# Mutating a nanobody against the RimM PRC barrel

The target is the PRC barrel domain of ribosome maturation factor RimM from Clostridium botulinum: KGSYFIADLIECRVIDEDGREIGQISDVIKTGSNDVYEVKGKSEVLVPAIKDIVTNIDIENKTVTIKPLEIW

The starting binder is a nanobody (VHH): QLQLVESGGGLVQAGGSLRLSCTASGFTSAMGWFRQGPGKEREFVASILWRSGGTYYADSVKGRFTISRDNAKNTLYLQMNSLKSEDTAVYYCAAQRRFGVLIRDDADYWGKGTRVTVSS

Backbone model:
């Protein structure tokens, strides 16, 4: 897939594949490795921005889909 | 209560190598290494996601340090190569049970630290 501008990712809704709402992306943290999405909802979750975990990014509908947390 | 026990620190000449170990007494979802040098705040070094094996490194150590783990022994390793005087610090094993990448100084559990001194 392609690269995404950070501004396009900010405030995207993050849901898992079981339909659970995790939160919204508040920041994209650059690392020496893969990026990390800061997701704020009931609690803060730092999501690895890798294809094995982030399974879909839909900028048009402002939705990011991830694997359920327990399999990470 | 999760316990973390580090070992492997010591005195090494610049350019040398050292391997740190950390044994966890139970379940973790992510583990990593942080370090605190003289007069500095504790900083992220490297971390690993337990299940997926995904690794993260601070820019200052990427290419020189390698984080790994042995699932059977519940043991985390940090292989440190091409050591520099700037790497002198107390190295802390860190762990969390909550899911997510461990890259901030907010882990749930910390070891007592192991001292690494790099002499010129």
């Amino acid at each position: 897939k392609g690269s995404y501008f950070i501004a396009d990712l900010i405030e995207c809704r993050v849901i898992d594949e079981d339909g659970r709402e995790i939160g919204q992306i508040s920041d994209v943290i650059k690392t020496g490795s893969n990026d990390v999405y800061e997701v704020k909802g009931k609690s803060e979750v730092l999501v690895p921005a890798i294809k094995d975990i982030v399974t879909n990014i839909d900028i048009e509908n402002k939705t990011v889909t991830i694997k359920p947390l327990e399999i990470w | 209560q999760l316990q973390l026990v580090e070992s492997g620190g010591g005195l090494v000449q610049a350019g040398g190598s050292l391997r740190l170990s950390c044994t966890a007494s139970g379940f973790t979802s992510a583990m990593g290494w942080f370090r605190q040098g003289p007069g500095k705040e504790r900083e992220f070094v490297a971390s690993i996601l337990w299940r997926s094996g995904g690794t993260y490194y601070a820019d200052s150590v990427k290419g020189r340090f390698t984080i790994s783990r042995d699932n059977a022994k519940n043991t985390l390793y940090l292989q440190m190569n091409s050591l520099k005087s700037e790497d002198t610090a107390v190295y802390y094993c860190a762990a969390q049970r909550r899911f997510g990448v461990l890259i901030r100084d907010d882990a749930d559990y910390w070891g007592k630290g192991t001292r690494v001194t790099v002499s010129s």

The target's site includes strand residues I29, V36, L46 and P48, which offer a nonpolar surface, and the acidic E38 and E44. Around them lie the loop from T31 to D35, loop residues A49, I50 and I53, and a helical turn from L69 to I71, followed by W72. Numbering is sequential along each chain and follows no antibody scheme.

All structures and outcomes here are computed, and none is measured in an experiment. Each variant is built on and compared with the best design so far, called the reference.

## L to F at position 49, R to M at position 51

How would these mutations change the interaction with the target?

Result: They are predicted to weaken it. In the reference, binder L49 rests on target P48, while binder R51 grazes target E70, I71 and W72. The variant has no reliable placement, and neither mutation can be singled out.

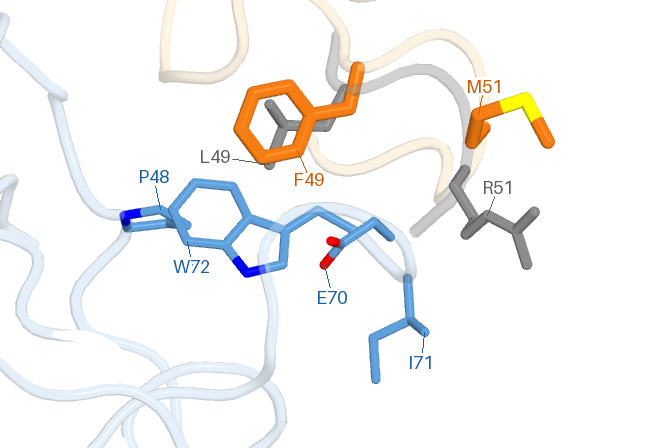
L to F at position 49 and R to M at position 51, with old side chains gray, new ones orange, and target P48, E70, I71 and W72 blue. Dashes in these pictures mark polar contacts in a single prediction; the discussion ignores those that don't recur across predictions.

## W to V at position 50, F to Y at position 99

Does this pair raise predicted binding?

Result: It doesn't; modelled binding is about flat, and the reference stays. Binder position 50 makes no consistent target contact as either W or V. Binder Y99 lies against target L69 and E70 as F99 does, so the added hydroxyl appears to contribute little.

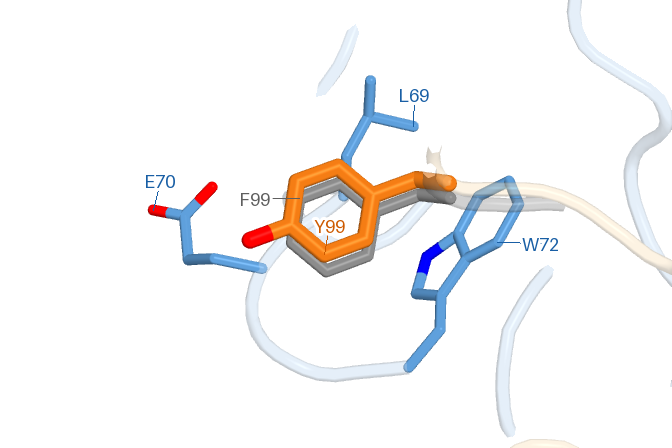
F to Y at position 99, with target L69, E70 and W72.

## F to Y at position 99, V to F at position 101

Would the nanobody bind better or worse after these mutations?

Result: Worse, by prediction. Binder V101 sits against target V36, L46 and P48, and its backbone hydrogen-bonds to that of L46. The variant's position is uncertain. Y99 is tolerated in the previous pair, so crowding by F101 is a possible cause, though it is not tested alone.

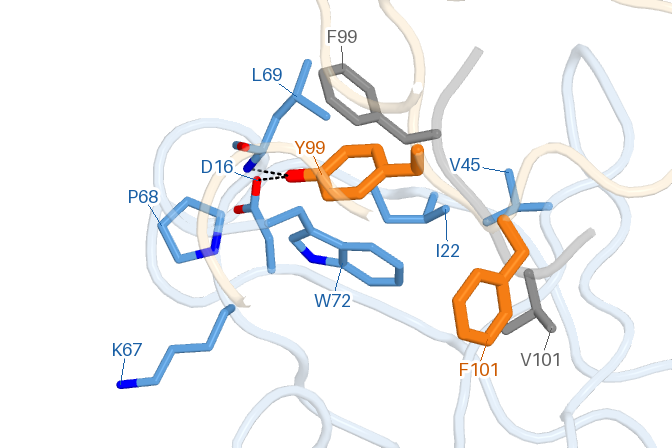
F to Y at position 99 and V to F at position 101, with target residues including V45, L69 and W72.

## R to K at position 51, F to V at position 99

How would binding shift if the binder took on this pair?

Result: It is expected to strengthen, and both mutations enter the reference. Where binder R51 only brushes the target, K51 hydrogen-bonds to the backbone of target E70 and packs against I71 and W72. Binder V99 keeps the contact with target L69 and exchanges E70 for W72. Smaller side chains may fit this end of the domain more closely, but their separate contributions are unknown.

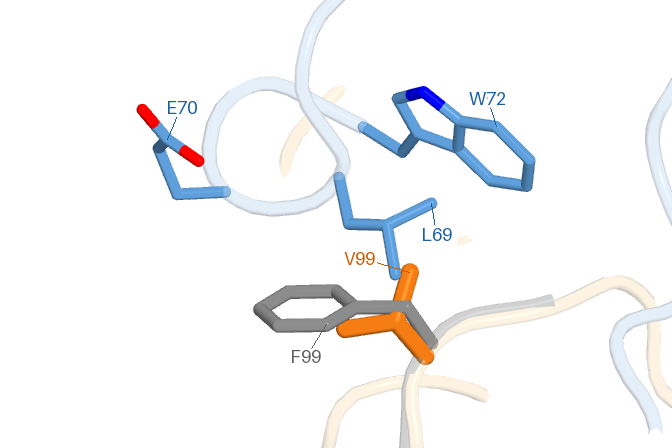
F to V at position 99, with target L69, E70 and W72.

## V to Y at position 101

How should this variant rank against the reference in binding?

Result: Far below it, as computed. Binder V101 fits against target V36, L46 and P48, whereas the tyrosine variant finds no dependable fit. With the two backbones hydrogen-bonded here, there is probably little room for a ring.

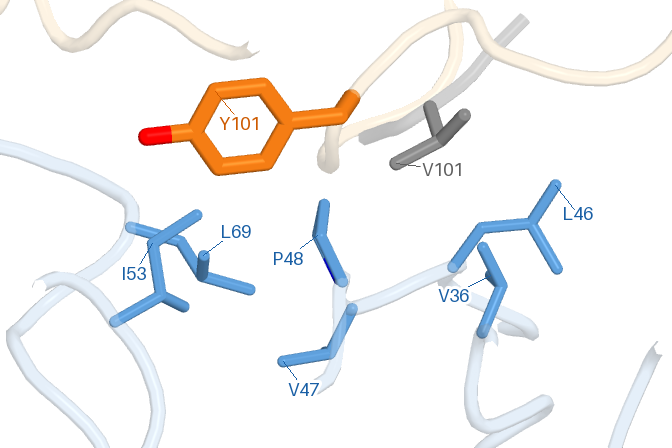
V to Y at position 101, with target residues including V36, L46 and P48.

## I to L at position 103

Would this variant bind better or worse than the reference?

Result: Much worse, the prediction says. Binder I103 contacts target I29 and V36, and with leucine the complex is no longer well defined. The two side chains are alike in size and hydrophobicity, which suggests that isoleucine's branch close to the backbone matters for packing or loop shape.

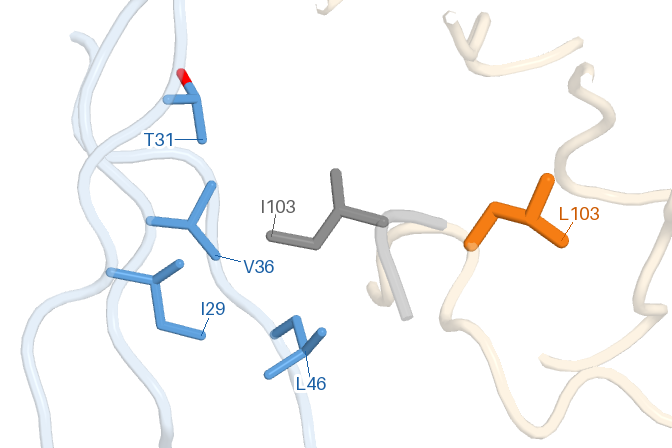
I to L at position 103, overlaid on the reference pose, with target I29, T31, V36 and L46.

## G to E at position 100

How would this mutation change the interaction?

Result: It would weaken it greatly in the model. Binder G100 only skims target L46 and W72, and the glutamate variant cannot be placed with confidence. Such light contacts do not explain the loss. Glycine may permit a close approach or a backbone bend that other residues resist.

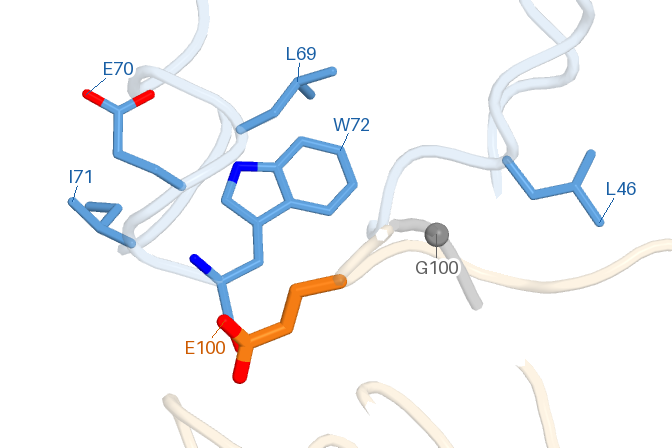
G to E at position 100, overlaid on the reference pose, with target residues including L46, E70 and W72.

## V to M at position 101, R to L at position 104

Do these mutations raise binding?

Result: They don't; predicted binding falls steeply, with no clear docking arrangement. Binder R104 forms salt bridges with target E38 and E44, which leucine cannot make. Methionine also replaces the compact binder V101 with a longer, flexible chain. Either change could account for the drop.

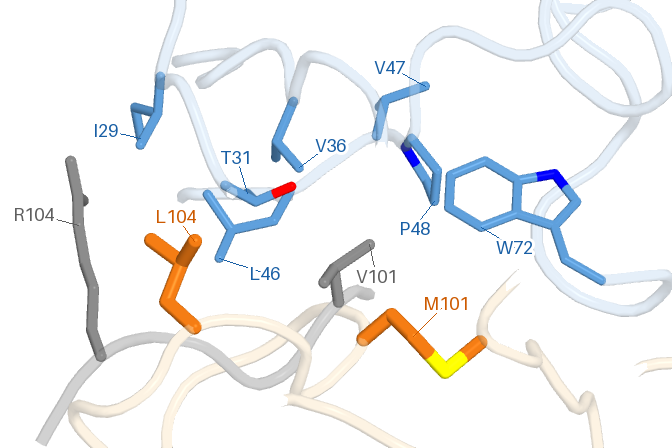
V to M at position 101 and R to L at position 104, with target residues including V36, L46 and P48.

## Y to N at position 56

Would the nanobody bind better or worse after this mutation?

Result: Far worse, as modelled. Binder Y56 lies against target V36 and P48 in the reference, and the variant has no settled placement. Small, polar asparagine probably cannot cover the nonpolar surface that the ring covers.

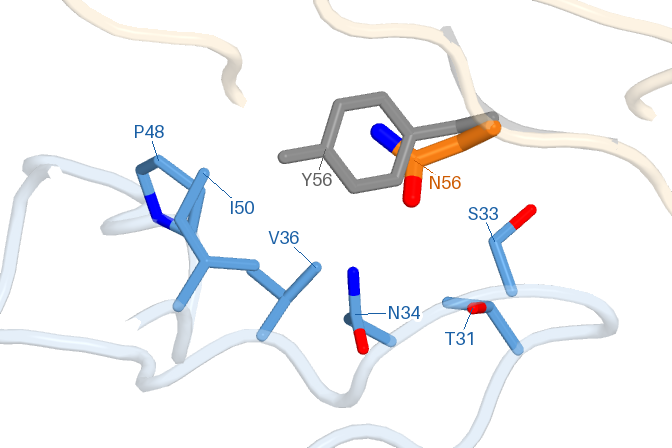
Y to N at position 56, overlaid on the reference pose, with target residues including S33, V36 and P48.

## V to Y at position 99, V to M at position 101

How would binding shift with this pair?

Result: It is predicted to weaken sharply. Binder V99 touches target L69 and W72, and binder V101 sits on target V36, L46 and P48. Enlarging both leaves the complex unresolved. M101 appears in an earlier loss too, but neither variant isolates it.

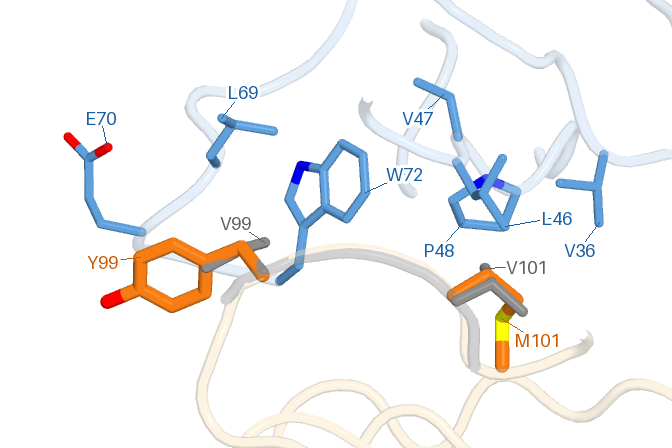
V to Y at position 99 and V to M at position 101, with target residues including V36, L46, L69 and W72.

## S to M at position 52, V to Y at position 101

Where should this variant rank against the reference?

Result: Far below it in predicted binding. Binder S52 hydrogen-bonds to the backbone of target W72, and methionine lacks its hydroxyl. The variant gives no trustworthy contacts. Since Y101 alone causes a large loss, the effect of M52 cannot be judged.

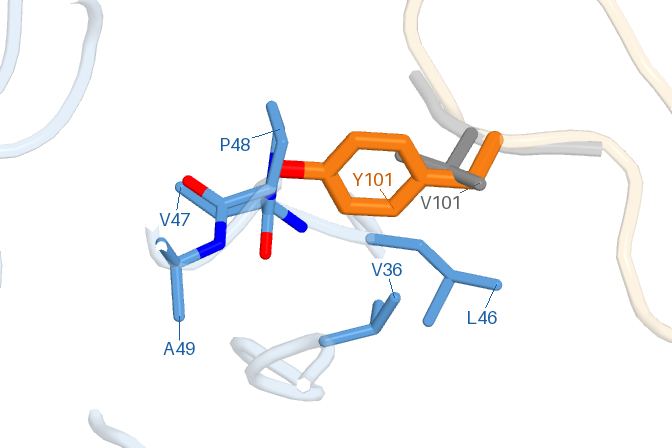
V to Y at position 101, overlaid on the reference pose, with target residues including V36, L46 and P48.

## G to Y at position 100, I to L at position 103

Would this variant bind better or worse than the reference?

Result: Much worse, by computation, and its placement is doubtful. Tyrosine adds bulk where binder G100 passes target L46 and W72, while leucine reshapes the side chain facing target I29 and V36. L103 is already very costly alone, so the part played by Y100 is unclear.

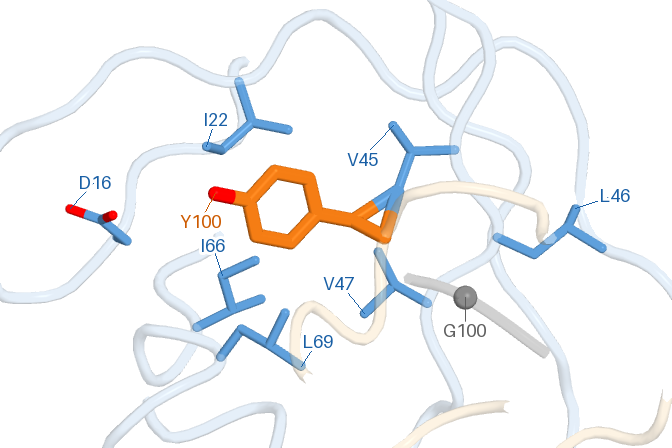
G to Y at position 100, with target residues including V45, L46 and L69.

## A to T at position 30

How would this mutation change the interaction?

Result: It is expected to weaken it greatly. Binder A30 has no lasting contact with the target, yet the threonine variant lacks a reliable pose. The contacts do not explain this, although an indirect effect on the binder's loops is possible.

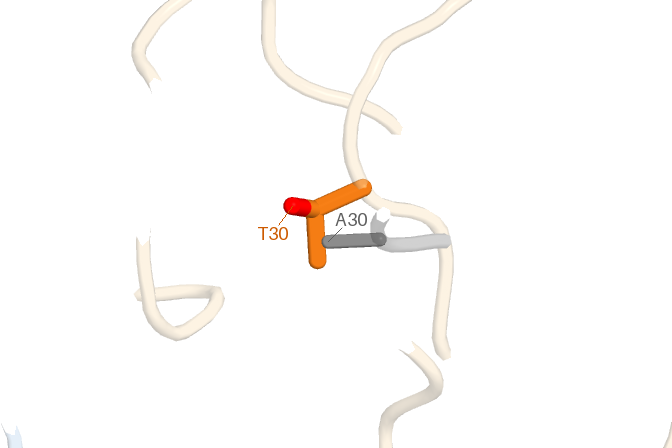
A to T at position 30, with no target residue near enough to draw.

## G to V at position 100

Does this mutation raise binding?

Result: It doesn't; computed binding drops a long way. The faint contact of binder G100 with target L46 and W72 gives way to an ill-defined complex. Both nonpolar valine and acidic glutamate fare badly, suggesting a limit on space or backbone shape that goes beyond charge.

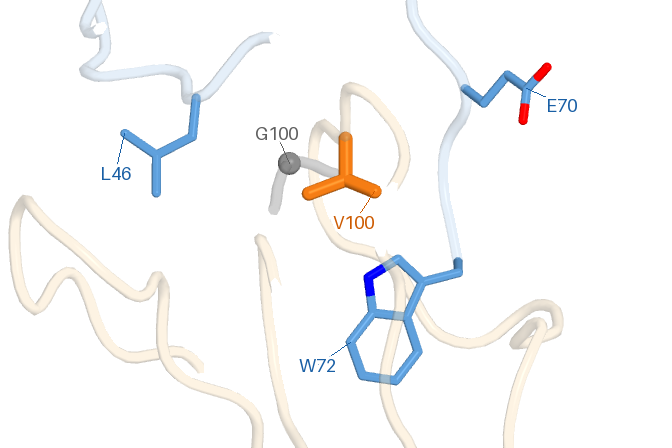
G to V at position 100, with target L46, E70 and W72.

## V to E at position 101

Would the nanobody bind better or worse after this mutation?

Result: Far worse, according to the prediction, which yields no convincing arrangement. Replacing binder V101 with glutamate would bring a charge against target V36, L46 and P48. These nonpolar side chains probably cannot compensate it for the water it would shed.

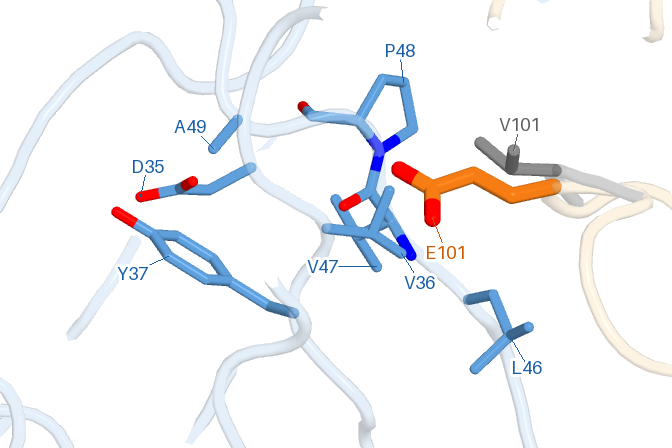
V to E at position 101, overlaid on the reference pose, with target residues including V36, L46 and P48.

## G to I at position 54

How would binding shift if the binder took on this mutation?

Result: It is predicted to strengthen greatly, and this variant becomes the reference. Binder G54 makes no stable target contact, but I54 reaches target P48, I50 and I53. Covering this hydrophobic patch likely drives the gain. Nearby, binder S52 now also packs against target W72, and binder Y56 gains a hydrogen bond to the backbone of target D35.

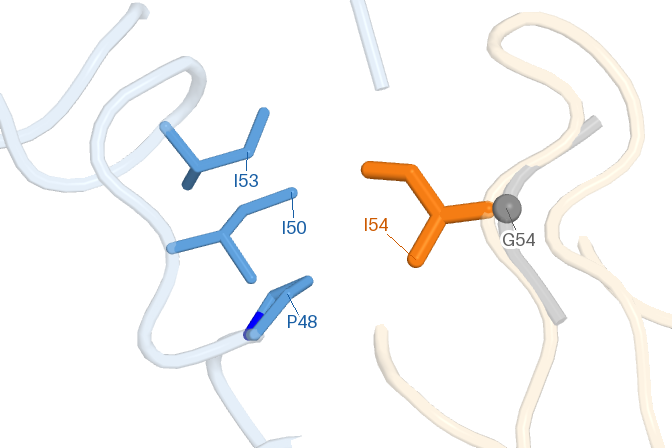
G to I at position 54, with target P48, I50 and I53.

## V to W at position 101

How should this variant rank against the reference?

Result: Far below it in modelled binding. Binder V101 still sits on target V36, L46 and P48 in the reference, and tryptophan leaves no credible fit. As with tyrosine, the ring is probably too large to let the backbones pair.

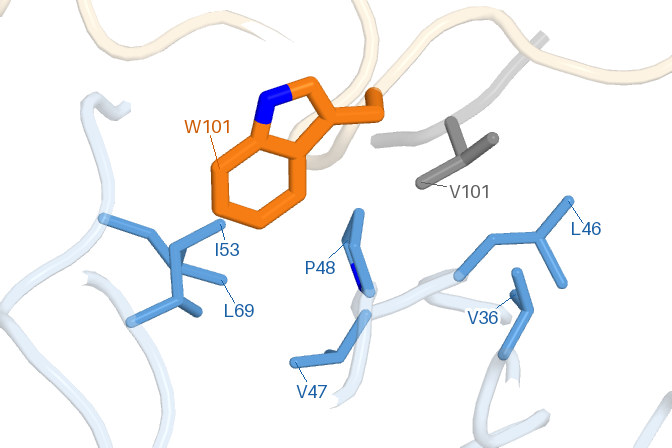
V to W at position 101, with target residues including V36, L46 and P48.

## S to F at position 52, I to L at position 103

Would this variant bind better or worse than the reference?

Result: Much worse, as predicted. Binder F52 touches target I53 but loses the hydrogen bonds and packing of S52 with target W72. Binder L103 keeps target V36 and loses I29. Elsewhere, binder K51 loses its hydrogen bond to target E70, and binder I54 and Y56 lose contact with target I53 and S33, respectively. The interface seems to loosen broadly, though the share due to F52 is unknown.

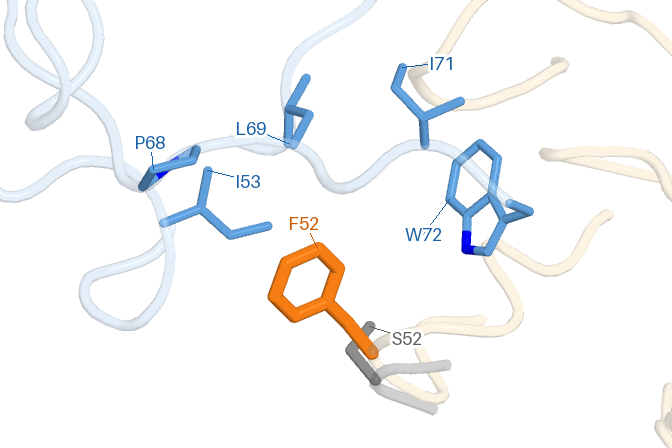
S to F at position 52, with target residues including I53, I71 and W72.

## The final design and what the target wants

The best design carries R to K at position 51, G to I at position 54 and F to V at position 99, and is predicted to bind far better than the start: QLQLVESGGGLVQAGGSLRLSCTASGFTSAMGWFRQGPGKEREFVASILWKSGITYYADSVKGRFTISRDNAKNTLYLQMNSLKSEDTAVYYCAAQRRVGVLIRDDADYWGKGTRVTVSS

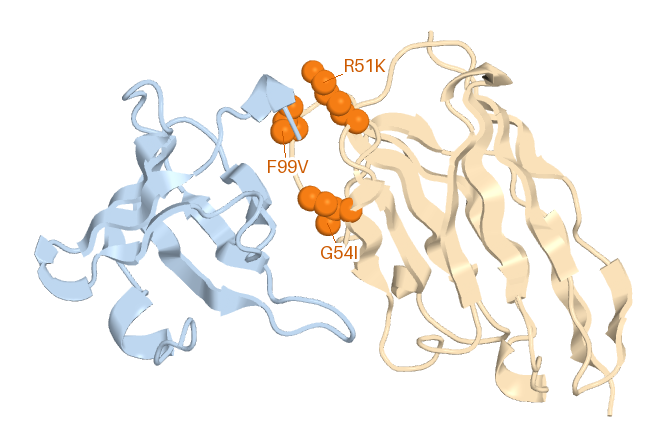
The final complex, with the target pale blue, the binder pale orange and side chains that differ from the start as orange spheres.

The predictions favor closely fitted nonpolar contacts on the target's strands: a compact valine at binder position 101, with its backbone paired to target L46, an isoleucine at 103 and a tyrosine ring at 56. A branched hydrophobic side chain at binder position 54 extends this surface to target I50 and I53, and gives the only gain traced to a single mutation.

At the target's C-terminal end, the predictions favor binder K51 and V99 as a pair, with a small S52 hydrogen-bonded to target W72. The final model also keeps binder Y57 and K62 hydrogen-bonded to the target loop around G32. Binder R104 pairs with target E38 and E44, while the like charge of binder D106 near target E44 remains untested.

The predictions argue against aromatic bulk or negative charge at binder position 101, replacing glycine at 100, leucine at 103, asparagine at 56 and threonine at 30.